User: The target is a DUF86 domain-containing protein from Methanosarcinales.

Target sequence: MRNDITYVRHILDCIDNIQNFVNGRTYSDFQSDLMLQSAVLHQFMILGEAAGQISKKFRDEHPSIRWKLMIGMRNKPIHHYFGVDLDEVWKTVHDDLPELELLFEKEGLK

Starting minibinder sequence: SLTLESLLDFVKENHPDFYQPAVANARSQIRFYPDLEGGEEGYEKGLRIALKEFQRFFPKIFDAFVKAQQ

Here is the predicted structure of the unmutated complex.
Amino acid sequence: MRNDITYVRHILDCIDNIQNFVNGRTYSDFQSDLMLQSAVLHQFMILGEAAGQISKKFRDEHPSIRWKLMIGMRNKPIHHYFGVDLDEVWKTVHDDLPELELLFEKEGLK
Amino acid sequence: SLTLESLLDFVKENHPDFYQPAVANARSQIRFYPDLEGGEEGYEKGLRIALKEFQRFFPKIFDAFVKAQQ
Repeated sequence: MRNDITYVRHILDCIDNIQNFVNGRTYSDFQSDLMLQSAVLHQFMILGEAAGQISKKFRDEHPSIRWKLMIGMRNKPIHHYFGVDLDEVWKTVHDDLPELELLFEKEGLK
Repeated sequence: SLTLESLLDFVKENHPDFYQPAVANARSQIRFYPDLEGGEEGYEKGLRIALKEFQRFFPKIFDAFVKAQQ
């Protein structure tokens, strides 16, 4: 049985984990901490996988939510040409994740 | 042996600042696969995958863990 709400809960939990990981950290801290970088990227992968499991019907019912953005997170940060764009990752964490959380809240899915 | 429990114990002892993120990442994997695969089989797969993904994302820590088990 498909459960789109369960996958939304996984997405929100990943957002919360990432926010907790970086809480009180600067970009300089993030740049110098390979374990922190890897932990954040691991959560991006899980978040993207969960978003990929959301049905088309559910996505169509909530078009303001940026589904394609989340699905794209699962692969980009991990294996793009032996490197990670840390600036892009940091911007996603601080700009996109709070916006995504707000959009879920506005849709009554939080 | 090479179990998720012994890995997390190794992280707690040798990389204490990373323990909380390591537990959070493992928990996310363990919770995700029961919803995807269903039931007890999903949980067992989640445990196996959590070890594999730890190796993928934290290869230096994983290599040290493997050495410590020898």

Advisor: All structures and binding effects here are computed predictions, not experimental measurements.

User: Consider mutating binder asparagine 25 to tryptophan and phenylalanine 58 to tyrosine. Does that raise, lower, or preserve binding?

Advisor: Asn25 touches target Phe21 and hydrogen-bonds to target His42 and Gln43; Phe58 rests against target Ser38 and Ala39. The pair sharply lowers predicted binding, leaving no reliable pose. Tryptophan may crowd a polar site, but either mutation could be responsible. The starting design remains the reference.

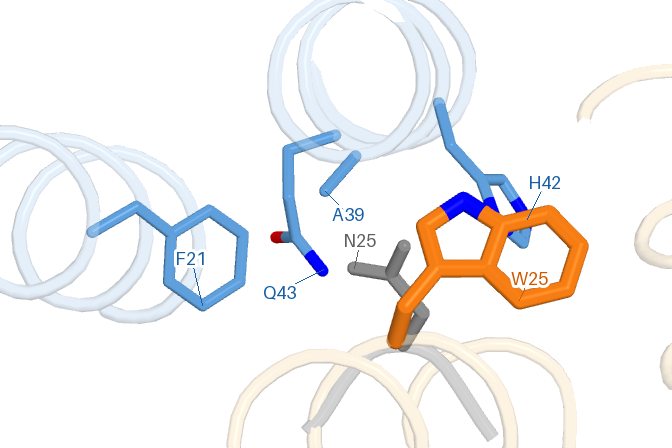
Asparagine 25 to tryptophan, overlaid on the earlier pose, with the old side chain gray, the new orange, and target Phe21, Ala39, His42 and Gln43 blue. Dashes in these pictures mark polar contacts in a single prediction; only those that persist from model to model count as bonds in the text.

User: Would leucine 36 to lysine be a setback for this binder?

Advisor: Leu36 lies against target Gln53. Yes, predicted binding worsens greatly. The binder finds no convincing placement, so there are no new contacts to explain why.

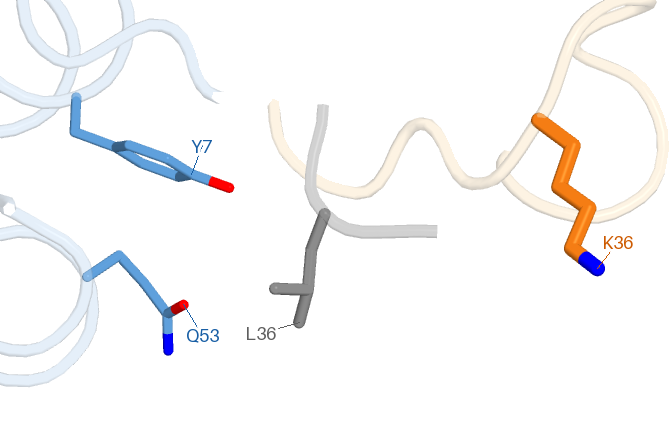
Leucine 36 to lysine, overlaid on the earlier pose beside target Tyr7 and Gln53.

User: Any binding benefit from asparagine 25 to phenylalanine with phenylalanine 58 to tyrosine?

Advisor: These replace the residues meeting target Phe21, His42, Gln43, Ser38 and Ala39. None: the pair is a large predicted liability, with no dependable pose. Losing asparagine's hydrogen bonds may contribute in this design.

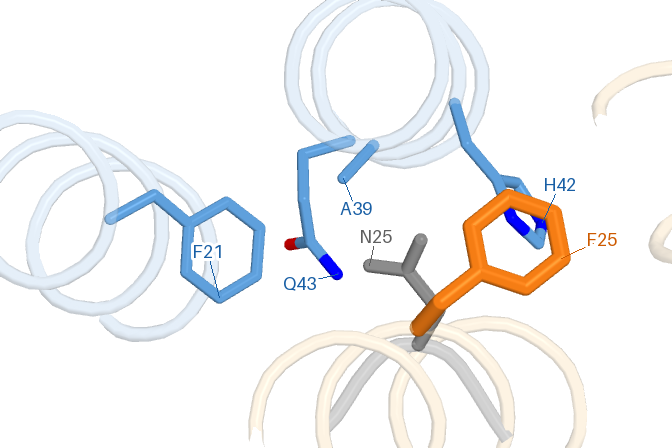
Asparagine 25 to phenylalanine, overlaid on the earlier pose near target Phe21, His42 and Gln43.

User: Consider histidine 15 to methionine with leucine 47 to isoleucine. Does binding rise, fall, or hold?

Advisor: Binder His15, in a loop, grazes target Met35; Leu47, in helix 3, has no lasting target contact. Predicted binding rises, and both mutations enter the reference. Neither new residue steadily touches the target, so contacts don't explain the gain.

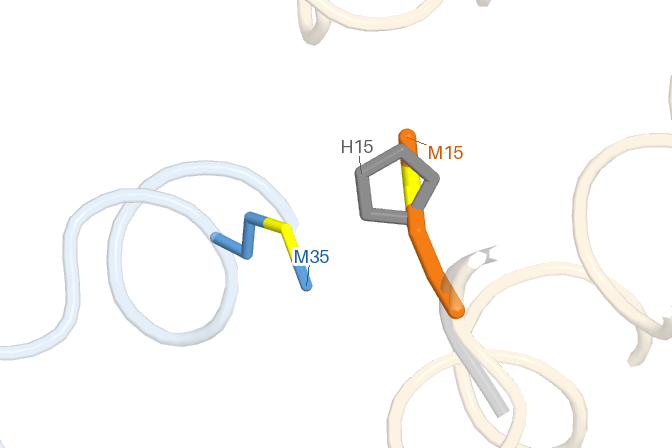
Histidine 15 to methionine, near target Met35.

User: Would leucine 36 to lysine be a step backward from this new reference?

Advisor: Here Leu36 only brushes target Tyr7 and Gln53. Yes, modelled binding is much worse, and the pose is uncertain. Such light contacts hardly account for the loss.

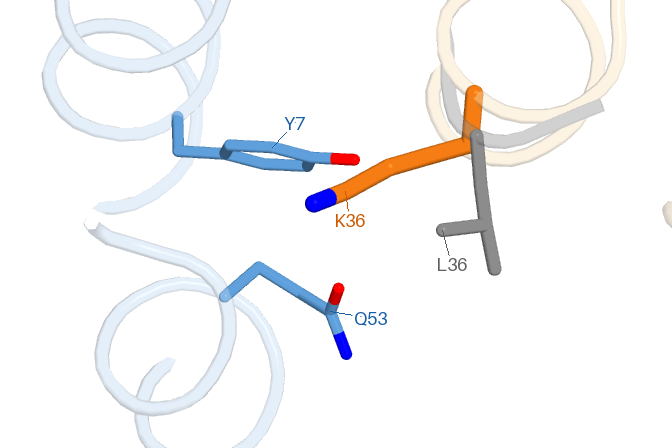
Leucine 36 to lysine, superimposed on the earlier pose near target Tyr7 and Gln53.

User: Any benefit from alanine 24 to valine?

Advisor: Ala24, in the binder's helix 2, sits against target Phe21. None, it's a major predicted liability. Valine keeps that contact and also reaches target Asn17. Its branched side chain may fit poorly here, and it favors helices less than alanine does.

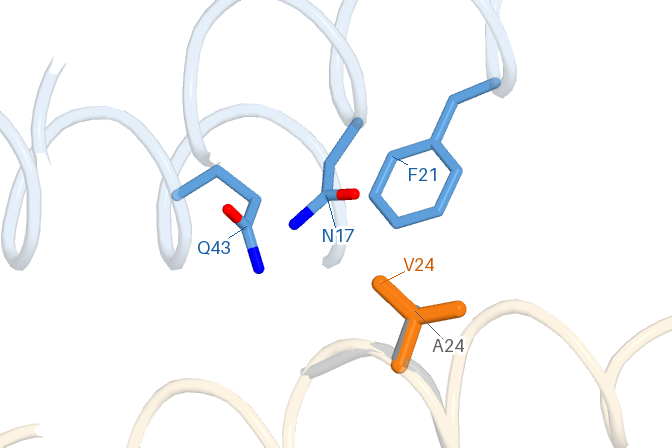
Alanine 24 to valine, with target Asn17, Phe21 and Gln43.

User: Consider alanine 24 to leucine with proline 59 to arginine. Is binding raised, lowered, or preserved?

Advisor: Ala24 meets target Phe21, while Pro59, in helix 4, has no steady target partner. Predicted binding is greatly lowered. Leu24 still touches target Phe21, Arg59 finds no lasting partner, and the pose shifts. Binder Phe32 gains target Ile46, but binder Phe18, Asn25 and Ser28 lose target Met35, Phe21 and Asn17, respectively. Alongside valine's result, this suggests position 24 has little spare room.

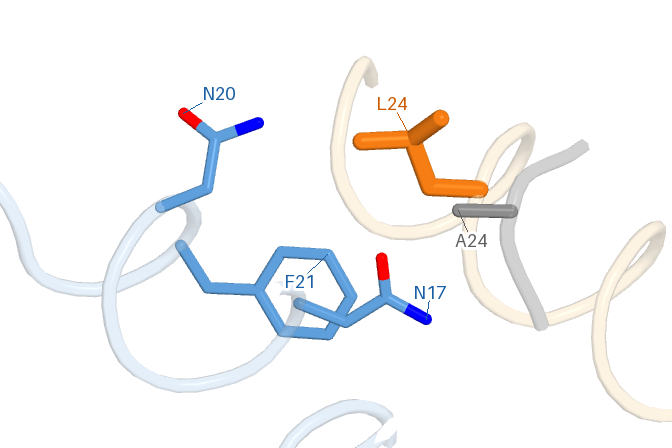
Alanine 24 to leucine, with target Asn17, Asn20 and Phe21.

User: Would asparagine 25 to phenylalanine alone be a step backward?

Advisor: Asn25 touches target Phe21 and hydrogen-bonds to target His42, Gln43 and the Ala39 backbone. Yes, predicted binding drops steeply, with no trustworthy pose. A phenyl ring cannot replace those bonds, which this reference may depend on.

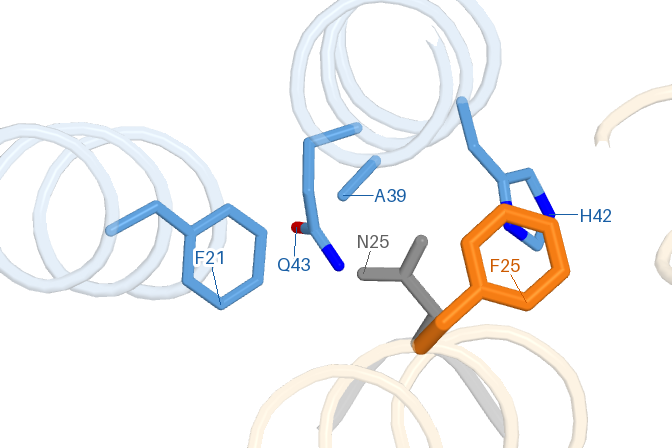
Asparagine 25 to phenylalanine, superimposed on the earlier pose beside target Phe21, Ala39, His42 and Gln43.

User: Any gain from leucine 36 to glutamate plus arginine 56 to methionine?

Advisor: Leu36 skims target Tyr7 and Gln53; Arg56, in helix 3, leans on target Ile78 and His79. None, expected binding suffers badly and placement is uncertain. Both mutations make the binder more negative, which might matter, but their effects can't be separated.

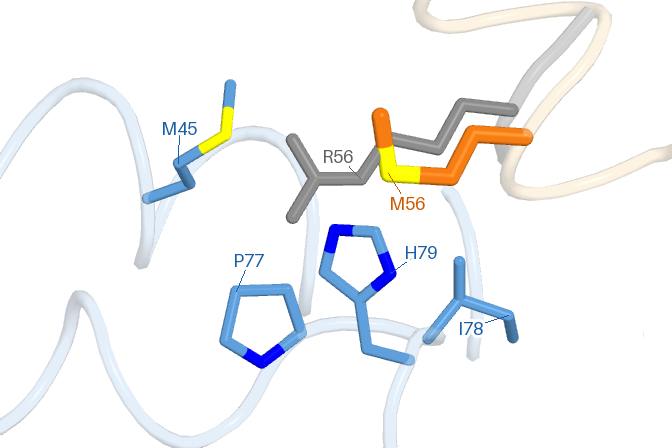
Arginine 56 to methionine, overlaid on the earlier pose near target Ile78 and His79.

User: Consider serine 28 to leucine. Does it strengthen, weaken, or preserve binding?

Advisor: Ser28, in helix 2, hydrogen-bonds to target Asn17 and Gln43. The mutation greatly weakens predicted binding, and no clear pose emerges. A small hydroxyl probably suits those two amides better than a bulky hydrocarbon.

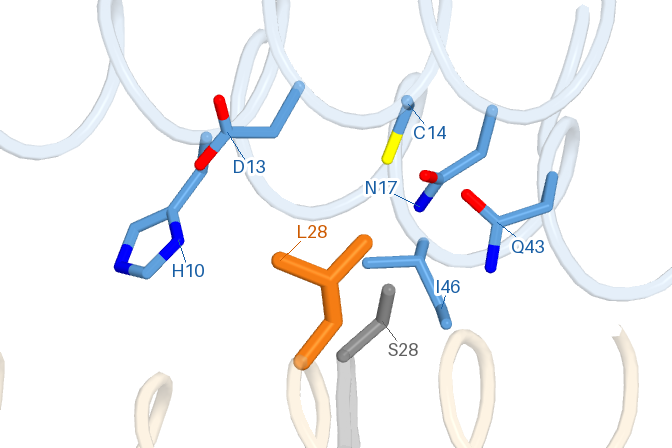
Serine 28 to leucine, with target Asn17, Gln43 and Ile46.

User: Would glutamate 5 to lysine with proline 34 to leucine set the binder back?

Advisor: Neither Glu5, in helix 1, nor Pro34, in helix 2, steadily touches the target. No, it's a predicted step forward, and both mutations join the reference. The replacements make no lasting target contacts either. Removing proline may stabilize helix 2, though this step doesn't isolate that effect.

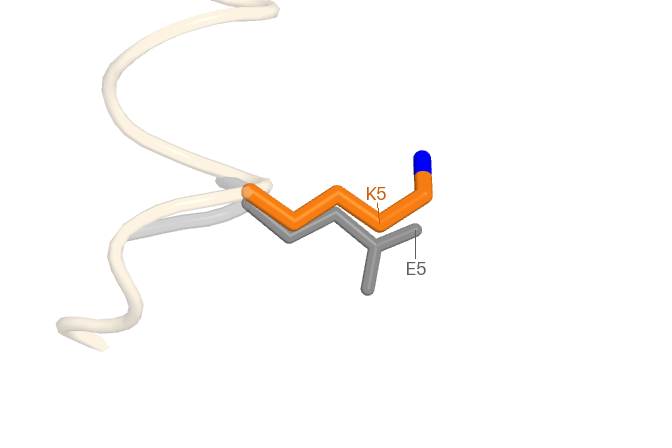
Glutamate 5 to lysine, with no target residue close enough to draw.

User: Any binding benefit from proline 21 to valine with serine 28 to leucine?

Advisor: Binder Pro21 rests on target Phe21; Ser28 bonds to target Asn17 and Gln43 and touches target Ile46. None, the predicted cost is large. Val21 keeps proline's partner, while Leu28 meets target Asp13, Cys14 and Ile46 without serine's hydrogen bonds. Binder Asn25 and Leu36 also lose target Ala39 and Gln53, respectively. Leu28 is the likelier cause, given its earlier result alone.

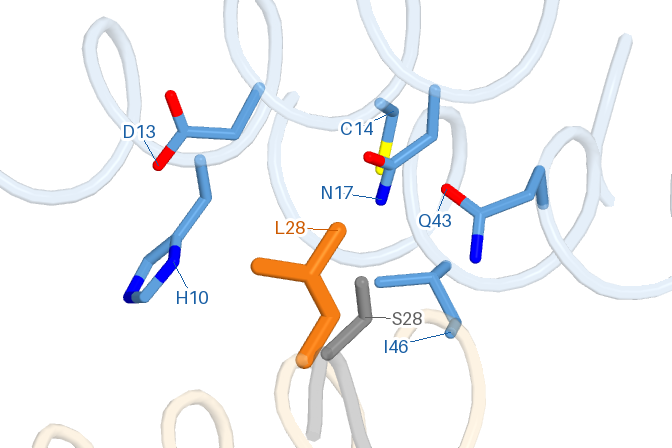
Serine 28 to leucine, with target Asp13, Cys14, Asn17, Gln43 and Ile46.

User: Consider aspartate 35 to isoleucine with isoleucine 61 to leucine. Does binding rise, fall, or hold?

Advisor: Asp35 touches target Thr6 and hydrogen-bonds to target His10; Ile61, in helix 4, meets target Met35. Predicted binding falls sharply. Ile35 lies against target Thr6, Tyr7 and His10, and Leu61 retains target Met35. Binder Asn25, Leu36 and Glu53 lose target Ala39, Gln53 and Met45, respectively. Aspartate's missing hydrogen bond may matter, but neither mutation is tested alone.

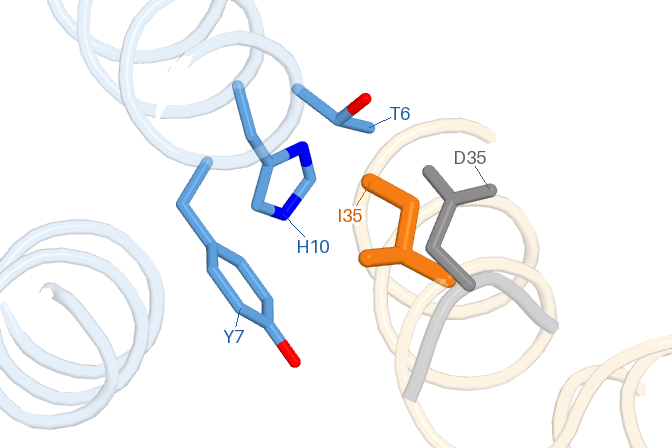
Aspartate 35 to isoleucine, with target Thr6, Tyr7 and His10.

User: Would glutamine 29 to isoleucine with phenylalanine 58 to tyrosine be a step backward?

Advisor: Gln29 hydrogen-bonds to target His42 and touches target Ile46; Phe58, in a loop, meets target Met35 and Ser38. Yes, predicted binding worsens. Ile29 touches both of glutamine's partners without the bond. Tyr58 keeps target Ser38 and bonds to the target's Ala39 backbone, while Asn25 loses target Phe21. The new bond may not repay those losses.

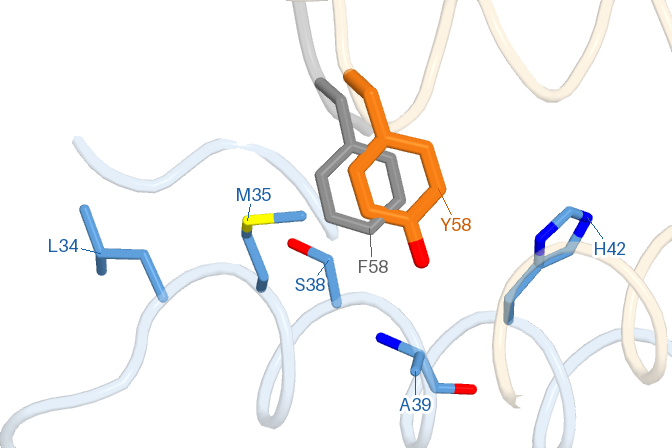
Phenylalanine 58 to tyrosine, with target Met35, Ser38 and Ala39.

User: Any benefit from asparagine 25 to phenylalanine with phenylalanine 58 to tyrosine on this reference?

Advisor: Asn25 engages target Phe21, Ala39, His42 and Gln43; Phe58 touches target Met35 and Ser38. No predicted benefit and no real harm, so the reference stays. Phe25 rests on target His42, and Tyr58 adds hydrogen bonds to the target backbone at Met35 and Ala39. Binder Phe32 and Asp35 gain packing against target His10, while binder Ser28, Gln29 and Phe32 lose target Asn17, Ile46 and Ala50, respectively. Gains and losses may now balance.

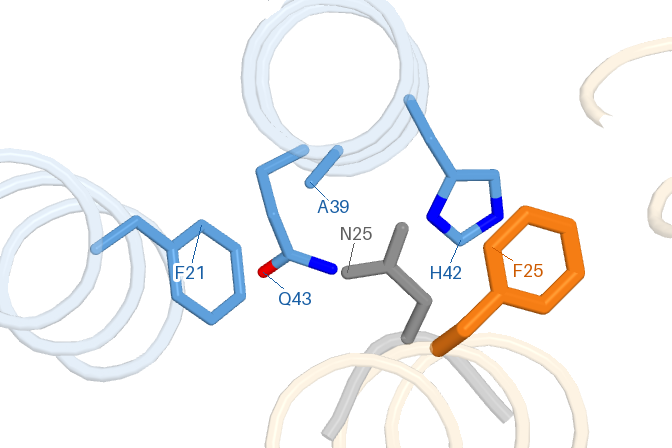
Asparagine 25 to phenylalanine, with target Phe21, Ala39, His42 and Gln43.

User: Consider leucine 36 to lysine on this reference. Does it raise, lower, or preserve binding?

Advisor: Leu36 now touches target Arg2 and Gln53. The mutation raises predicted binding and is kept. Lys36 touches only target Gln53, which doesn't explain the reversal. Since this mutation's previous appearance, only binder Lys5 and Leu34 are new, so its effect apparently depends on one or both.

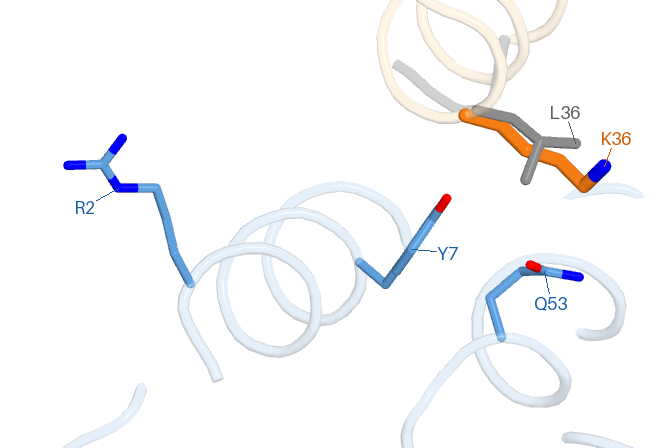
Leucine 36 to lysine, with target Arg2, Tyr7 and Gln53.

User: Which design is best overall?

Advisor: The one carrying Lys5, Met15, Leu34, Lys36 and Ile47. It is predicted to bind far better than the start, with a confidently modelled interface.

Final sequence: SLTLKSLLDFVKENMPDFYQPAVANARSQIRFYLDKEGGEEGYEKGIRIALKEFQRFFPKIFDAFVKAQQ

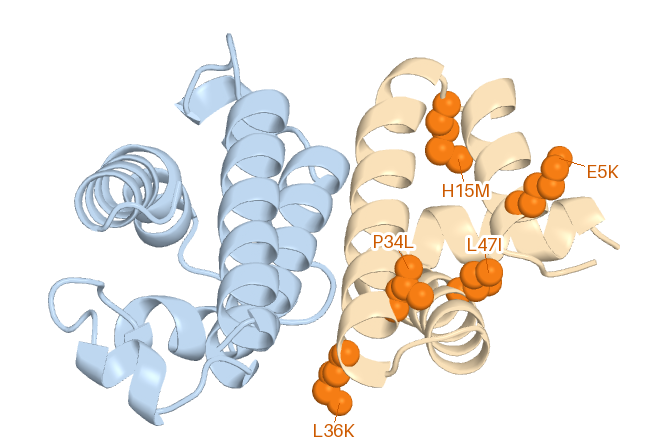
The final complex, target pale blue and binder pale orange, with mutated side chains as orange spheres.

User: What does this target want from a binder?

Advisor: The predictions favor a polar center on helix 2: amides at Asn25 and Gln29 and a small hydroxyl at Ser28, together hydrogen-bonding to target Asn17, His42 and Gln43. Further along, binder Arg31 forms a salt bridge with target Asp13, and Asp35 bonds to target His10.

Nonpolar packing surrounds this center. Compact Pro21 and Ala24 meet target Phe21, and Phe32 lies against target Tyr7, Glu49, Ala50 and Gln53. Binder Phe57 covers target Leu41, His42, Met45 and Ile78, Phe58 meets target Ser38 and Ala39, and Phe18 and Ile61 touch target Met35.

The predictions disfavor enlarging binder positions 24 and 28, and no step replacing a hydrogen-bonding side chain at the interface with a hydrophobic one helps. They favor preserving the center and adjusting its surroundings, where a mutation's value can depend on the rest of the sequence.